The starting design is an antibody Fv modelled against a UPF0033 domain-containing protein from Vulcanisaeta, where it sits across a helical face and a neighbouring strand. All structures and binding outcomes here are computed, not measured.

Target: MDSTIDVRGLQCPTPINVVSNAISKAEIGSVLTILTDDFICFMMLQRVLRILNVEIKETVQLDENNYRIVVAKSHEIS

Starting design: VH: EVQLQQSGAELVKPGASVKLSCTSSGFTSTFPNLQWVKQRPEEGLEWIGRIFTEKGSTKYDPKFQGKATITVDTSSNTAYLQLNSLTSEDTALYYCTRPTPTGAFALAYWGQGTLVTVSA VL: DIQMTQSPASLSASVGETVTITCRASGNIFELLSWFQQKQGKSPQLLVYSADSLKDGVPSRFSGSGSGTQYSLKINSLQPEDFGTYYCQHNFNNGATFGGGTKLEIK

In silico complex, binder last:
Amino acid sequence: MDSTIDVRGLQCPTPINVVSNAISKAEIGSVLTILTDDFICFMMLQRVLRILNVEIKETVQLDENNYRIVVAKSHEIS
Amino acid sequence: EVQLQQSGAELVKPGASVKLSCTSSGFTSTFPNLQWVKQRPEEGLEWIGRIFTEKGSTKYDPKFQGKATITVDTSSNTAYLQLNSLTSEDTALYYCTRPTPTGAFALAYWGQGTLVTVSA
Amino acid sequence: DIQMTQSPASLSASVGETVTITCRASGNIFELLSWFQQKQGKSPQLLVYSADSLKDGVPSRFSGSGSGTQYSLKINSLQPEDFGTYYCQHNFNNGATFGGGTKLEIK
């Protein structure tokens, strides 16, 4: 149910598609952890996730070049 | 509700050191980074630095390199600012601040400030 | 390192007026700019983040705008509680810098 989507090493927009597809396939109630090392993609992912209306539980910078976003899928995304 | 509670005012002599604390409470255990800000009387805000709590990695404004040391105790959700070799220029109000858990760069939470007074 | 130039340093205005405060960054900060209000004797309070996103609970008469190196905070129809000092701040890529501040006073 819970999963980690590791898109480190990828440049935008590829992580956007990977994350969106993973959330679409996840079961309702899943908690998904997204890892990225691209600052621009970290910012774009947050915008996309808000547009998809998923519950964002965490958005943090872990260190100089690592970021984490945690979301919960509470409904089907549209 | 989230609160940042800072330690009490300090009166210290030139050349001494002081260690200020900032404890986060009322929120989840996520404590990813904490930052410190200086404000001298009647002056603006100066960013001192920040610490990422997981690895303890720090970044300082060049002005505060060697002056300030930021540490954290994650078991107590407490960050510290140590100021060394105090001079009258270090007399200021010191704030801790942090982002929300859902906003990496949105510094929404501020402590009440700790006044440090350096006098002979 | 990015430097922030905030203007004006002080501004006098009457209740009901509209004012604009600006910040210029020495390089592109990719809209990672926040606006803070500080009233005398109080901690700074976040108003706007990400250049144009209003923090929850902040009145809609506040708005932020800008991109690249030029950013603005606009306060429509000033209220008595809006007087104080305003700061911009960038927080980009492991560093942060505050602007010099703008003291907004009642005329």
């Amino acid at each position: 149910m819970d999963s980690t989507i590791d898109v480190r090493g990828l440049q935008c927009p590829t992580p956007i598609n990977v994350v969106s597809n993973a959330i679409s396939k996840a079961e309702i109630g899943s908690v998904l952890t997204i890892l990225t090392d691209d600052f621009i993609c970290f910012m774009m992912l947050q915008r996309v996730l808000r547009i998809l209306n998923v519950e964002i539980k965490e958005t943090v910078q872990l260190d100089e070049n690592n970021y984490r976003i945690v979301v919960a899928k509470s409904h089907e995304i549209s | 509700e989230v609160q940042l509670q800072q330690s009490g005012a300090e009166l210290v002599k030139p050349g001494a050191s002081v260690k200020l604390s900032c404890t986060s409470s009322g929120f989840t255990s996520t404590f990813p980074n904490l930052q410190w800000v200086k404000q001298r009387p009647e002056e603006g805000l100066e960013w001192i630095g920040r610490i990422f709590t997981e690895k303890g990695s720090t970044k300082y404004d060049p002005k505060f390199q060697g002056k300030a040391t930021i540490t954290v105790d994650t078991s107590s959700n407490t960050a510290y600012l140590q100021l060394n070799s105090l001079t009258s220029e270090d007399t200021a109000l010191y704030y801790c601040t942090r982002p929300t858990p859902t906003g990496a760069f949105a510094l929404a939470y501020w402590g009440q400030g700790t006044l440090v007074t350096v006098s002979a | 390192d990015i430097q922030m130039t905030q203007s004006p340093a002080s501004l006098s205005a009457s209740v009901g007026e509209t004012v604009t405060i600006t910040c210029r960054a020495s390089g592109n900060i990719f809209e990672l700019l926040s606006w803070f209000q500080q009233k005398q004797g109080k901690s700074p309070q976040l108003l706007v983040y990400s250049a144009d996103s209003l923090k929850d609970g902040v009145p809609s008469r506040f708005s932020g705008s800008g991109s690249g190196t030029q950013y603005s905070l606009k306060i429509n129809s000033l209220q008595p509680e809006d007087f104080g000092t305003y700061y911009c701040q960038h927080n980009f890529n492991n560093g942060a810098t505050f602007g010099g501040g703008t003291k907004l006073e009642i005329k």

Numbering is sequential along each chain. CDR-H3 runs beside the target strand, hydrogen-bonding to T59. VH F52 lies on target Q61, L62 and D63, while VH K55 forms a salt bridge with D63. On the helical face, VH F105, VL L32 and VL F92 gather around target F39. Each trial is compared with the reference, the best design so far, which is initially this one.

## Trial 1: VH 52 and VL 93

Introduced into the reference, VH F52K + VL N93R produces a large predicted loss in binding. No reliable pose emerges. VL N93 has no stable contact to lose, so the likelier cause is exchanging the flat VH F52 ring on target Q61–D63 for a flexible, charged chain.

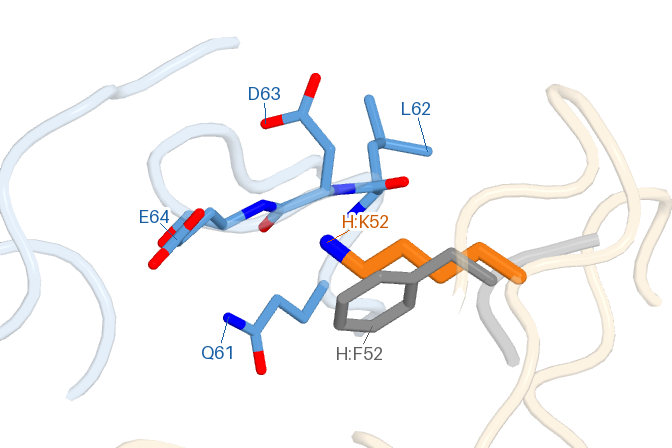
VH F52K overlaid on the reference pose by target Q61–E64, with the old side chain gray, the new one orange and target residues blue. These views use one predicted model apiece and draw its polar contacts as dashes; only those that persist from model to model count as bonds in the text.

## Trial 2: VH 52 and 102

My read on VH F52Y + T102P is a probable steep drop in affinity. The model cannot place this variant with confidence. Tyrosine keeps the ring but adds a hydroxyl, while proline restricts a backbone that hydrogen-bonds to target T59 in the reference. Either could be responsible.

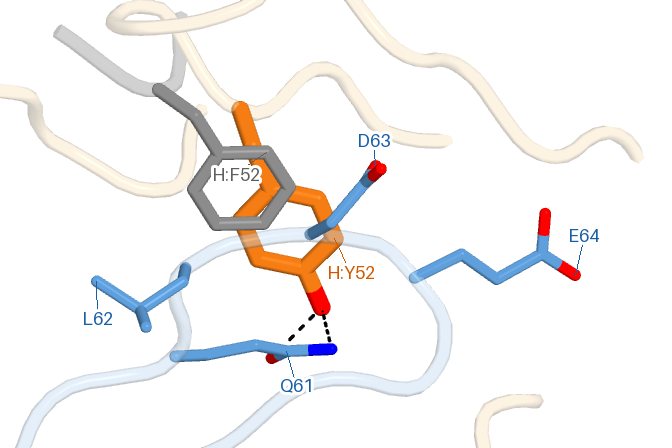
VH F52Y beside target Q61–E64.

## Trial 3: VH 52 and VL 94

Following VH F52K + VL N94E, the complex shows severely impaired predicted binding. Its pose is uncertain. Besides the lost ring, VL N94 normally hydrogen-bonds to target Q61 and the E64 backbone. Glutamate cannot donate such bonds and may repel E64.

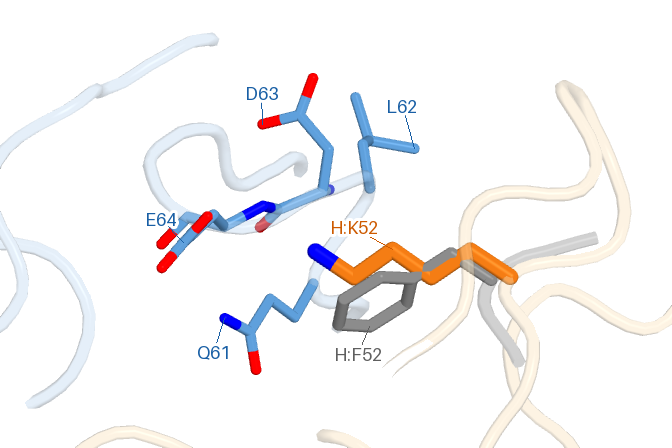
VH F52K overlaid on the reference pose, with target Q61–E64.

## Trial 4: VH 100 and 103

VH T100V + G103L, within CDR-H3, has a roughly neutral influence on predicted binding. Position 100 only grazes target T59 with either side chain. Position 103 loses its backbone hydrogen bond to T59, but VH A104 now packs there, perhaps compensating. The reference stays.

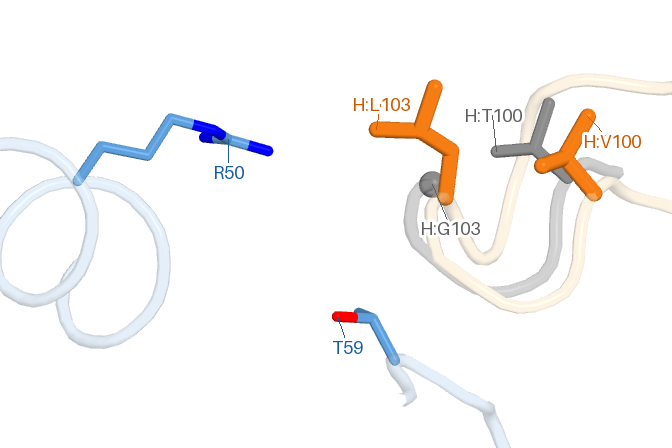
VH T100V and G103L with target R50 and T59.

## Trial 5: VH 105 and VL 92

In the reference background, VH F105I + VL F92V causes a large computed loss in binding. No dependable pose remains. Both original rings pack on target F39, and VH F105 also meets F42. Smaller, branched side chains probably cannot cover this aromatic patch.

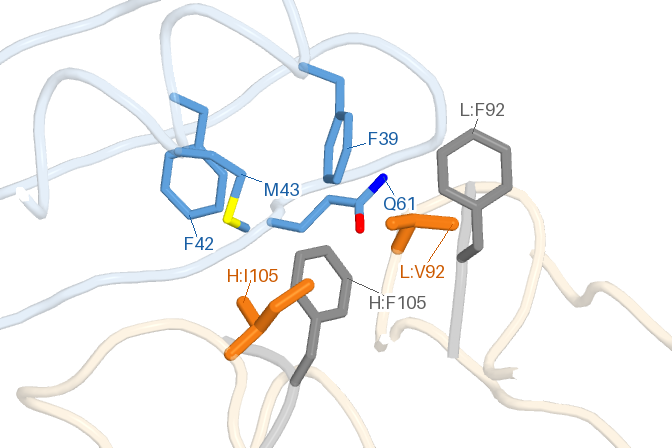
VH F105I and VL F92V with target F39, F42, M43 and Q61.

## Trial 6: VH 52 and 55

For VH F52A + K55V, I expect much lower affinity. The placement becomes unreliable. Alanine removes the ring and valine removes the charge that pairs with target D63, presumably leaving CDR-H2 little to hold.

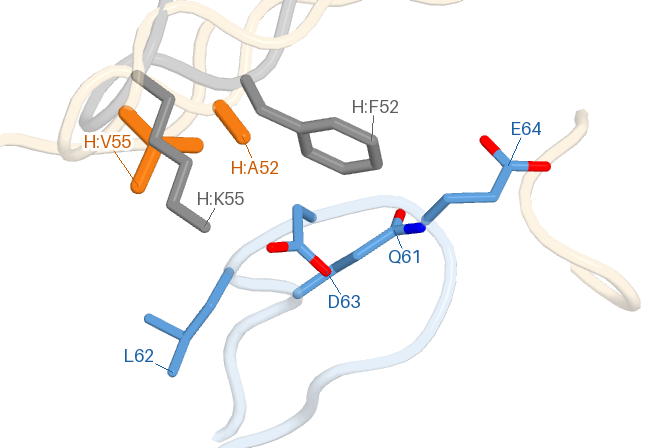
VH F52A and K55V beside target Q61–E64.

## Trial 7: VH 52 and VL 32

After VH F52E + VL L32F, modelled binding is sharply impaired. There is no trustworthy pose to inspect. Glutamate would bring negative charge near target D63 and E64, and phenylalanine might crowd F39 and M43, where VL L32 packs.

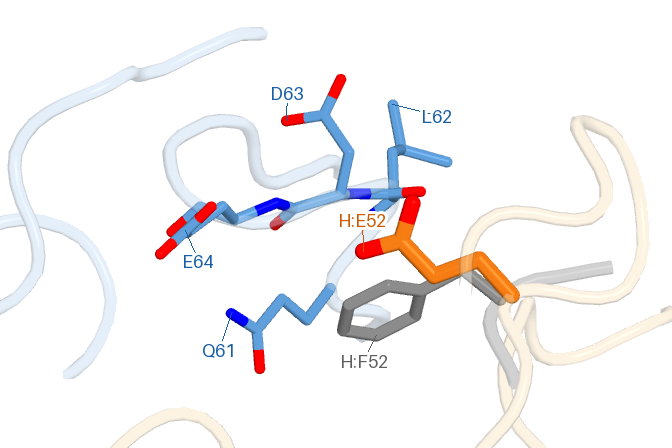
VH F52E overlaid on the reference pose, with target Q61–E64.

## Trial 8: VH 55 and 104

VH K55H + A104V is predicted to disfavor binding. Histidine touches target D63 without forming the salt bridge. Valine keeps alanine's contact with F42 and adds V60 and Q61, and VH R50 gains a salt bridge to target E64. These additions apparently fail to offset the lost lysine, although valine could also fit too tightly.

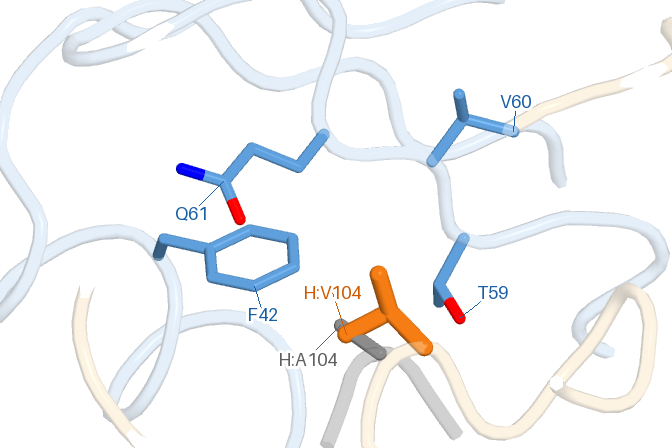
VH A104V with target F42, T59, V60 and Q61.

## Trial 9: VH 103 and 104

Placed in the reference, VH G103T + A104Y lowers predicted binding. Tyrosine meets target Q46 instead of F42, VH 102 and 103 lose their backbone hydrogen bonds to T59, and VL N94 stops packing on E64. New contacts form between VH R50 and target E64, and VH P101 and target E58, but the added bulk seems to disturb the loop's fit.

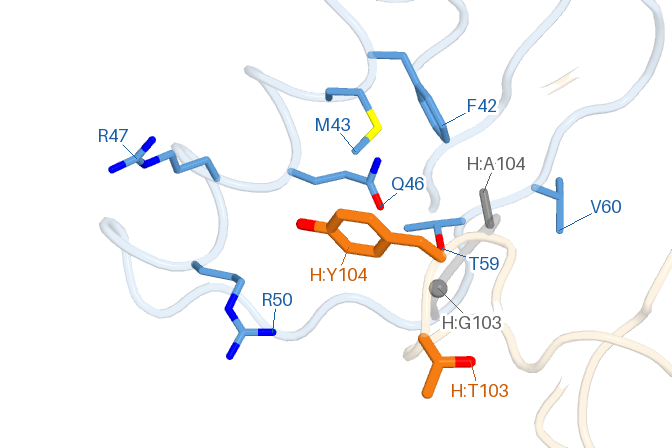
VH G103T and A104Y with target F42, M43, Q46, R47, R50, T59 and V60.

## Trial 10: VH 52 and 55

My read on VH F52A + K55D is that affinity probably falls a long way. The model settles on no clear pose. Aspartate could repel target D63, but trial 6 fares similarly with neutral valine, so repulsion is not needed to explain the result.

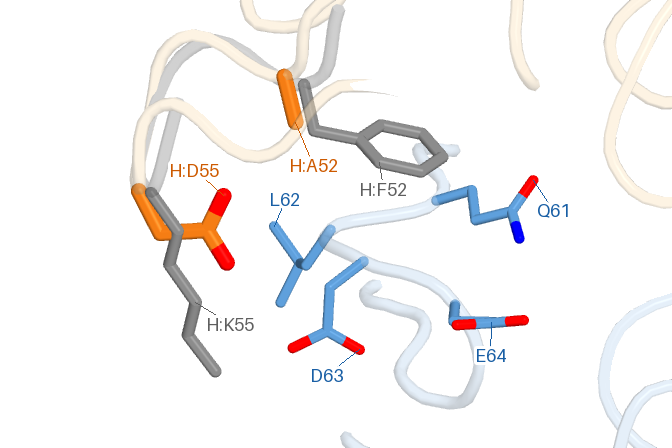
VH F52A and K55D overlaid on the reference pose, with target Q61–E64.

## Trial 11: VH 52 and 101

Following VH F52L + P101H, the complex shows impaired predicted binding. The pose shifts, with leucine covering target Q61 and D63 but missing L62. Histidine keeps the backbone pairing with T59 and adds another hydrogen bond there, while VH 102 and 103 lose theirs. VH R50 reaches target E64 as VL N94 stops packing on it, and VL N93 meets F39. Leucine may be a partial stand-in for the ring.

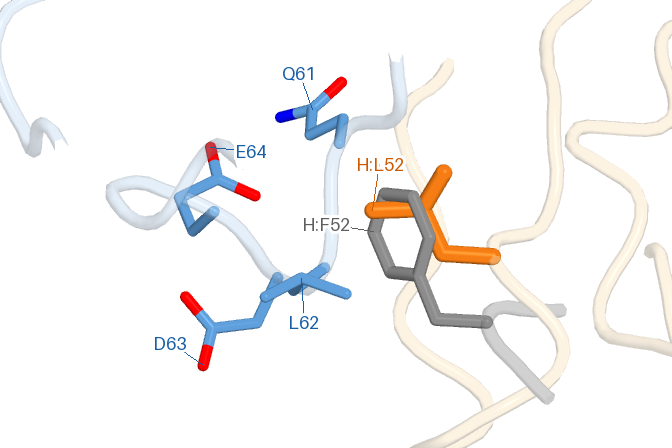
VH F52L beside target Q61–E64.

## Trial 12: VH 52 and VL 92

Within the binding loops, VH F52V + VL F92W disfavors computed binding. The pose is too uncertain to read. Valine may be too short to span target Q61–D63, and tryptophan too large for phenylalanine's place against F39.

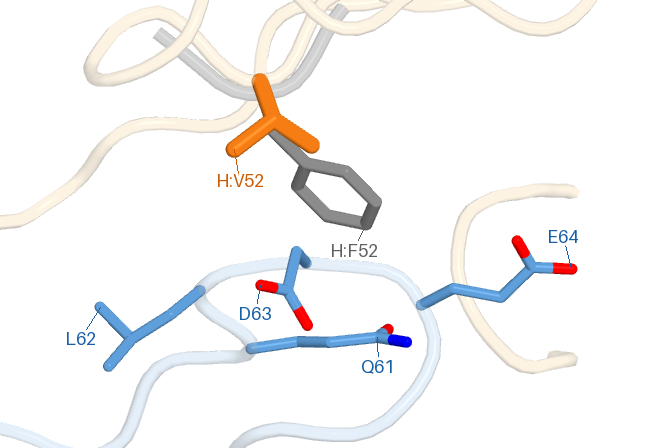
VH F52V overlaid on the reference pose, with target Q61–E64.

## Trial 13: VL 91 and 93

Introduced into the reference, VL N91Q + N93K produces a predicted gain in binding. Neither position holds a stable target contact before or after, so contacts do not explain it. A change in CDR-L3 shape or attraction to nearby acidic residues is possible. Both substitutions carry forward into the new reference.

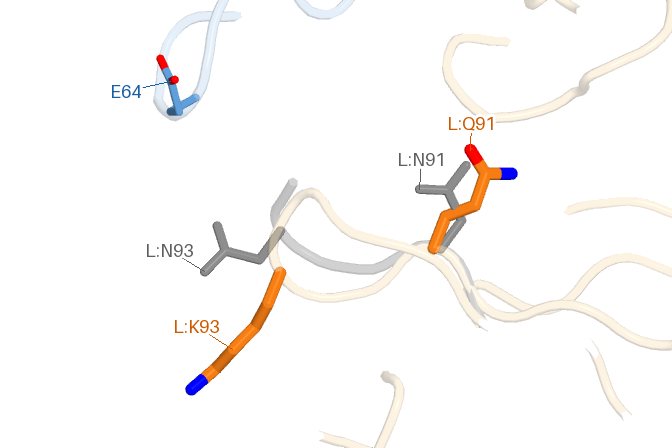
VL N91Q and N93K with target E64.

## Trial 14: VH 52 and 102

For VH F52H + T102N, I expect a major loss in affinity. No convincing pose is found. In the current reference, VH F52 spans target Q61 through E64, which the smaller, more polar histidine may cover poorly. Asparagine could also unsettle the backbone bond from VH 102 to target T59.

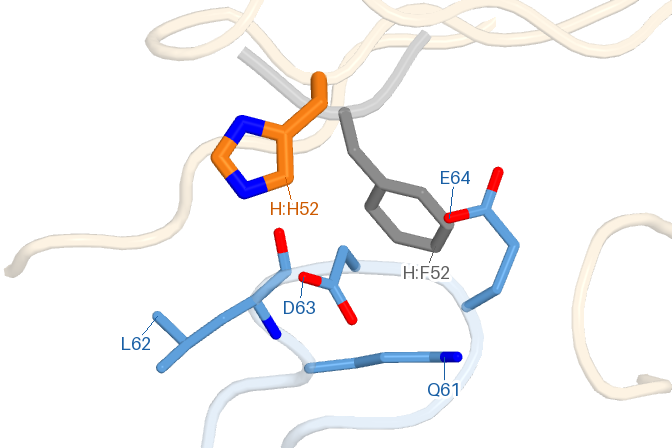
VH F52H overlaid on the reference pose, with target Q61–E64.

## Trial 15: VH 32 and 52

After VH P32S + F52R, modelled binding is greatly impaired. The placement is again unreliable. Serine gives up the proline ring that rests on target V60. Arginine might seem suited to D63 and E64, but this site appears to prefer nonpolar packing.

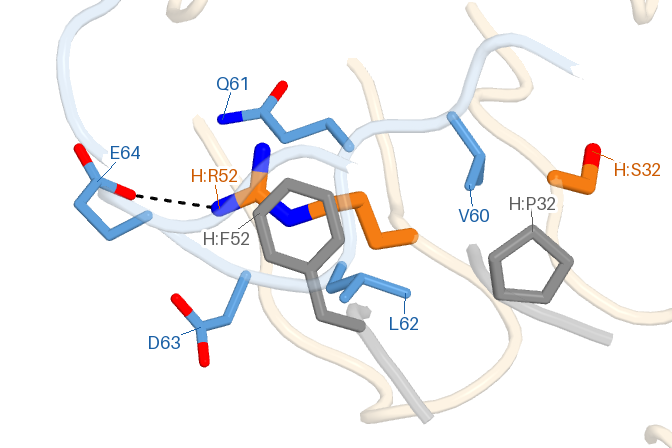
VH P32S and F52R with target V60–E64.

## Trial 16: VH 100 and VL 32

VH T100S + VL L32A is predicted to favor binding. Serine, like threonine, only brushes target T59. Alanine keeps M43 but releases F39, which also loses VL F30 and gains VL K93. VL D52 now forms a salt bridge with target R50, and VL S53 hydrogen-bonds to it. The smaller side chain at VL 32 may let VL settle closer, though neither substitution is tested alone. Both are kept.

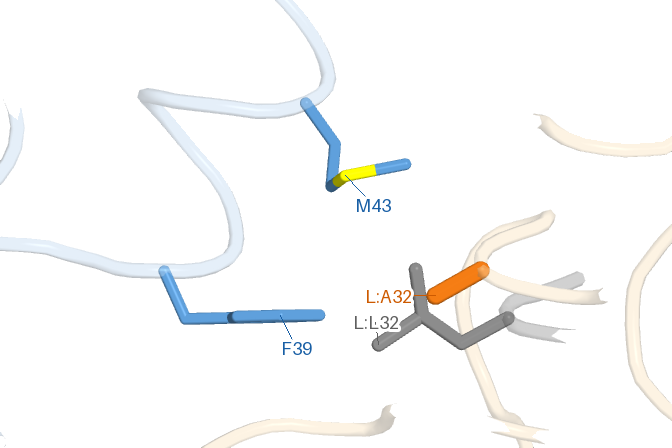
VL L32A with target F39 and M43.

## What the predictions favor

The best design carries VH T100S and VL L32A + N91Q + N93K. It has a confidently modelled interface and far better predicted binding than the start.

Final design: VH: EVQLQQSGAELVKPGASVKLSCTSSGFTSTFPNLQWVKQRPEEGLEWIGRIFTEKGSTKYDPKFQGKATITVDTSSNTAYLQLNSLTSEDTALYYCTRPSPTGAFALAYWGQGTLVTVSA VL: DIQMTQSPASLSASVGETVTITCRASGNIFEALSWFQQKQGKSPQLLVYSADSLKDGVPSRFSGSGSGTQYSLKINSLQPEDFGTYYCQHQFKNGATFGGGTKLEIK

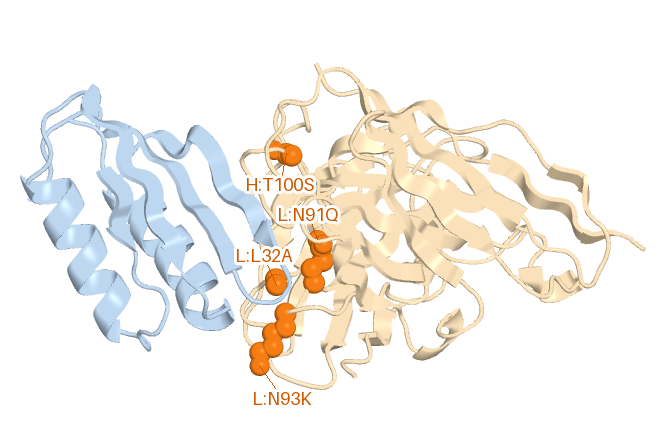
The final complex, with the target pale blue, the binder pale orange and side chains that differ from the start as orange spheres.

On the helical face, the predictions favor aromatic packing: VH F105 on target F39, F42 and M43, VL F92 on F39, and VL F30 on I40. Small VL A32 suits M43, and target R50 takes an acidic partner and a hydroxyl from VL D52 and S53.

Along the strand, they favor backbone pairing with target T59 through VH P101 and compact A104, with VH F31 covering target L62. Target Q61–E64 is best served by phenylalanine at VH 52, lysine at VH 55 and the hydrogen-bonding amide of VL N94.

Above all, avoid replacing VH F52: every variant that does so has weaker predicted binding, although each carries a second substitution. With the same caveat, the predictions argue against shrinking both rings on target F39, enlarging VH A104, removing the positive charge facing D63, or placing acidic side chains near D63 and E64.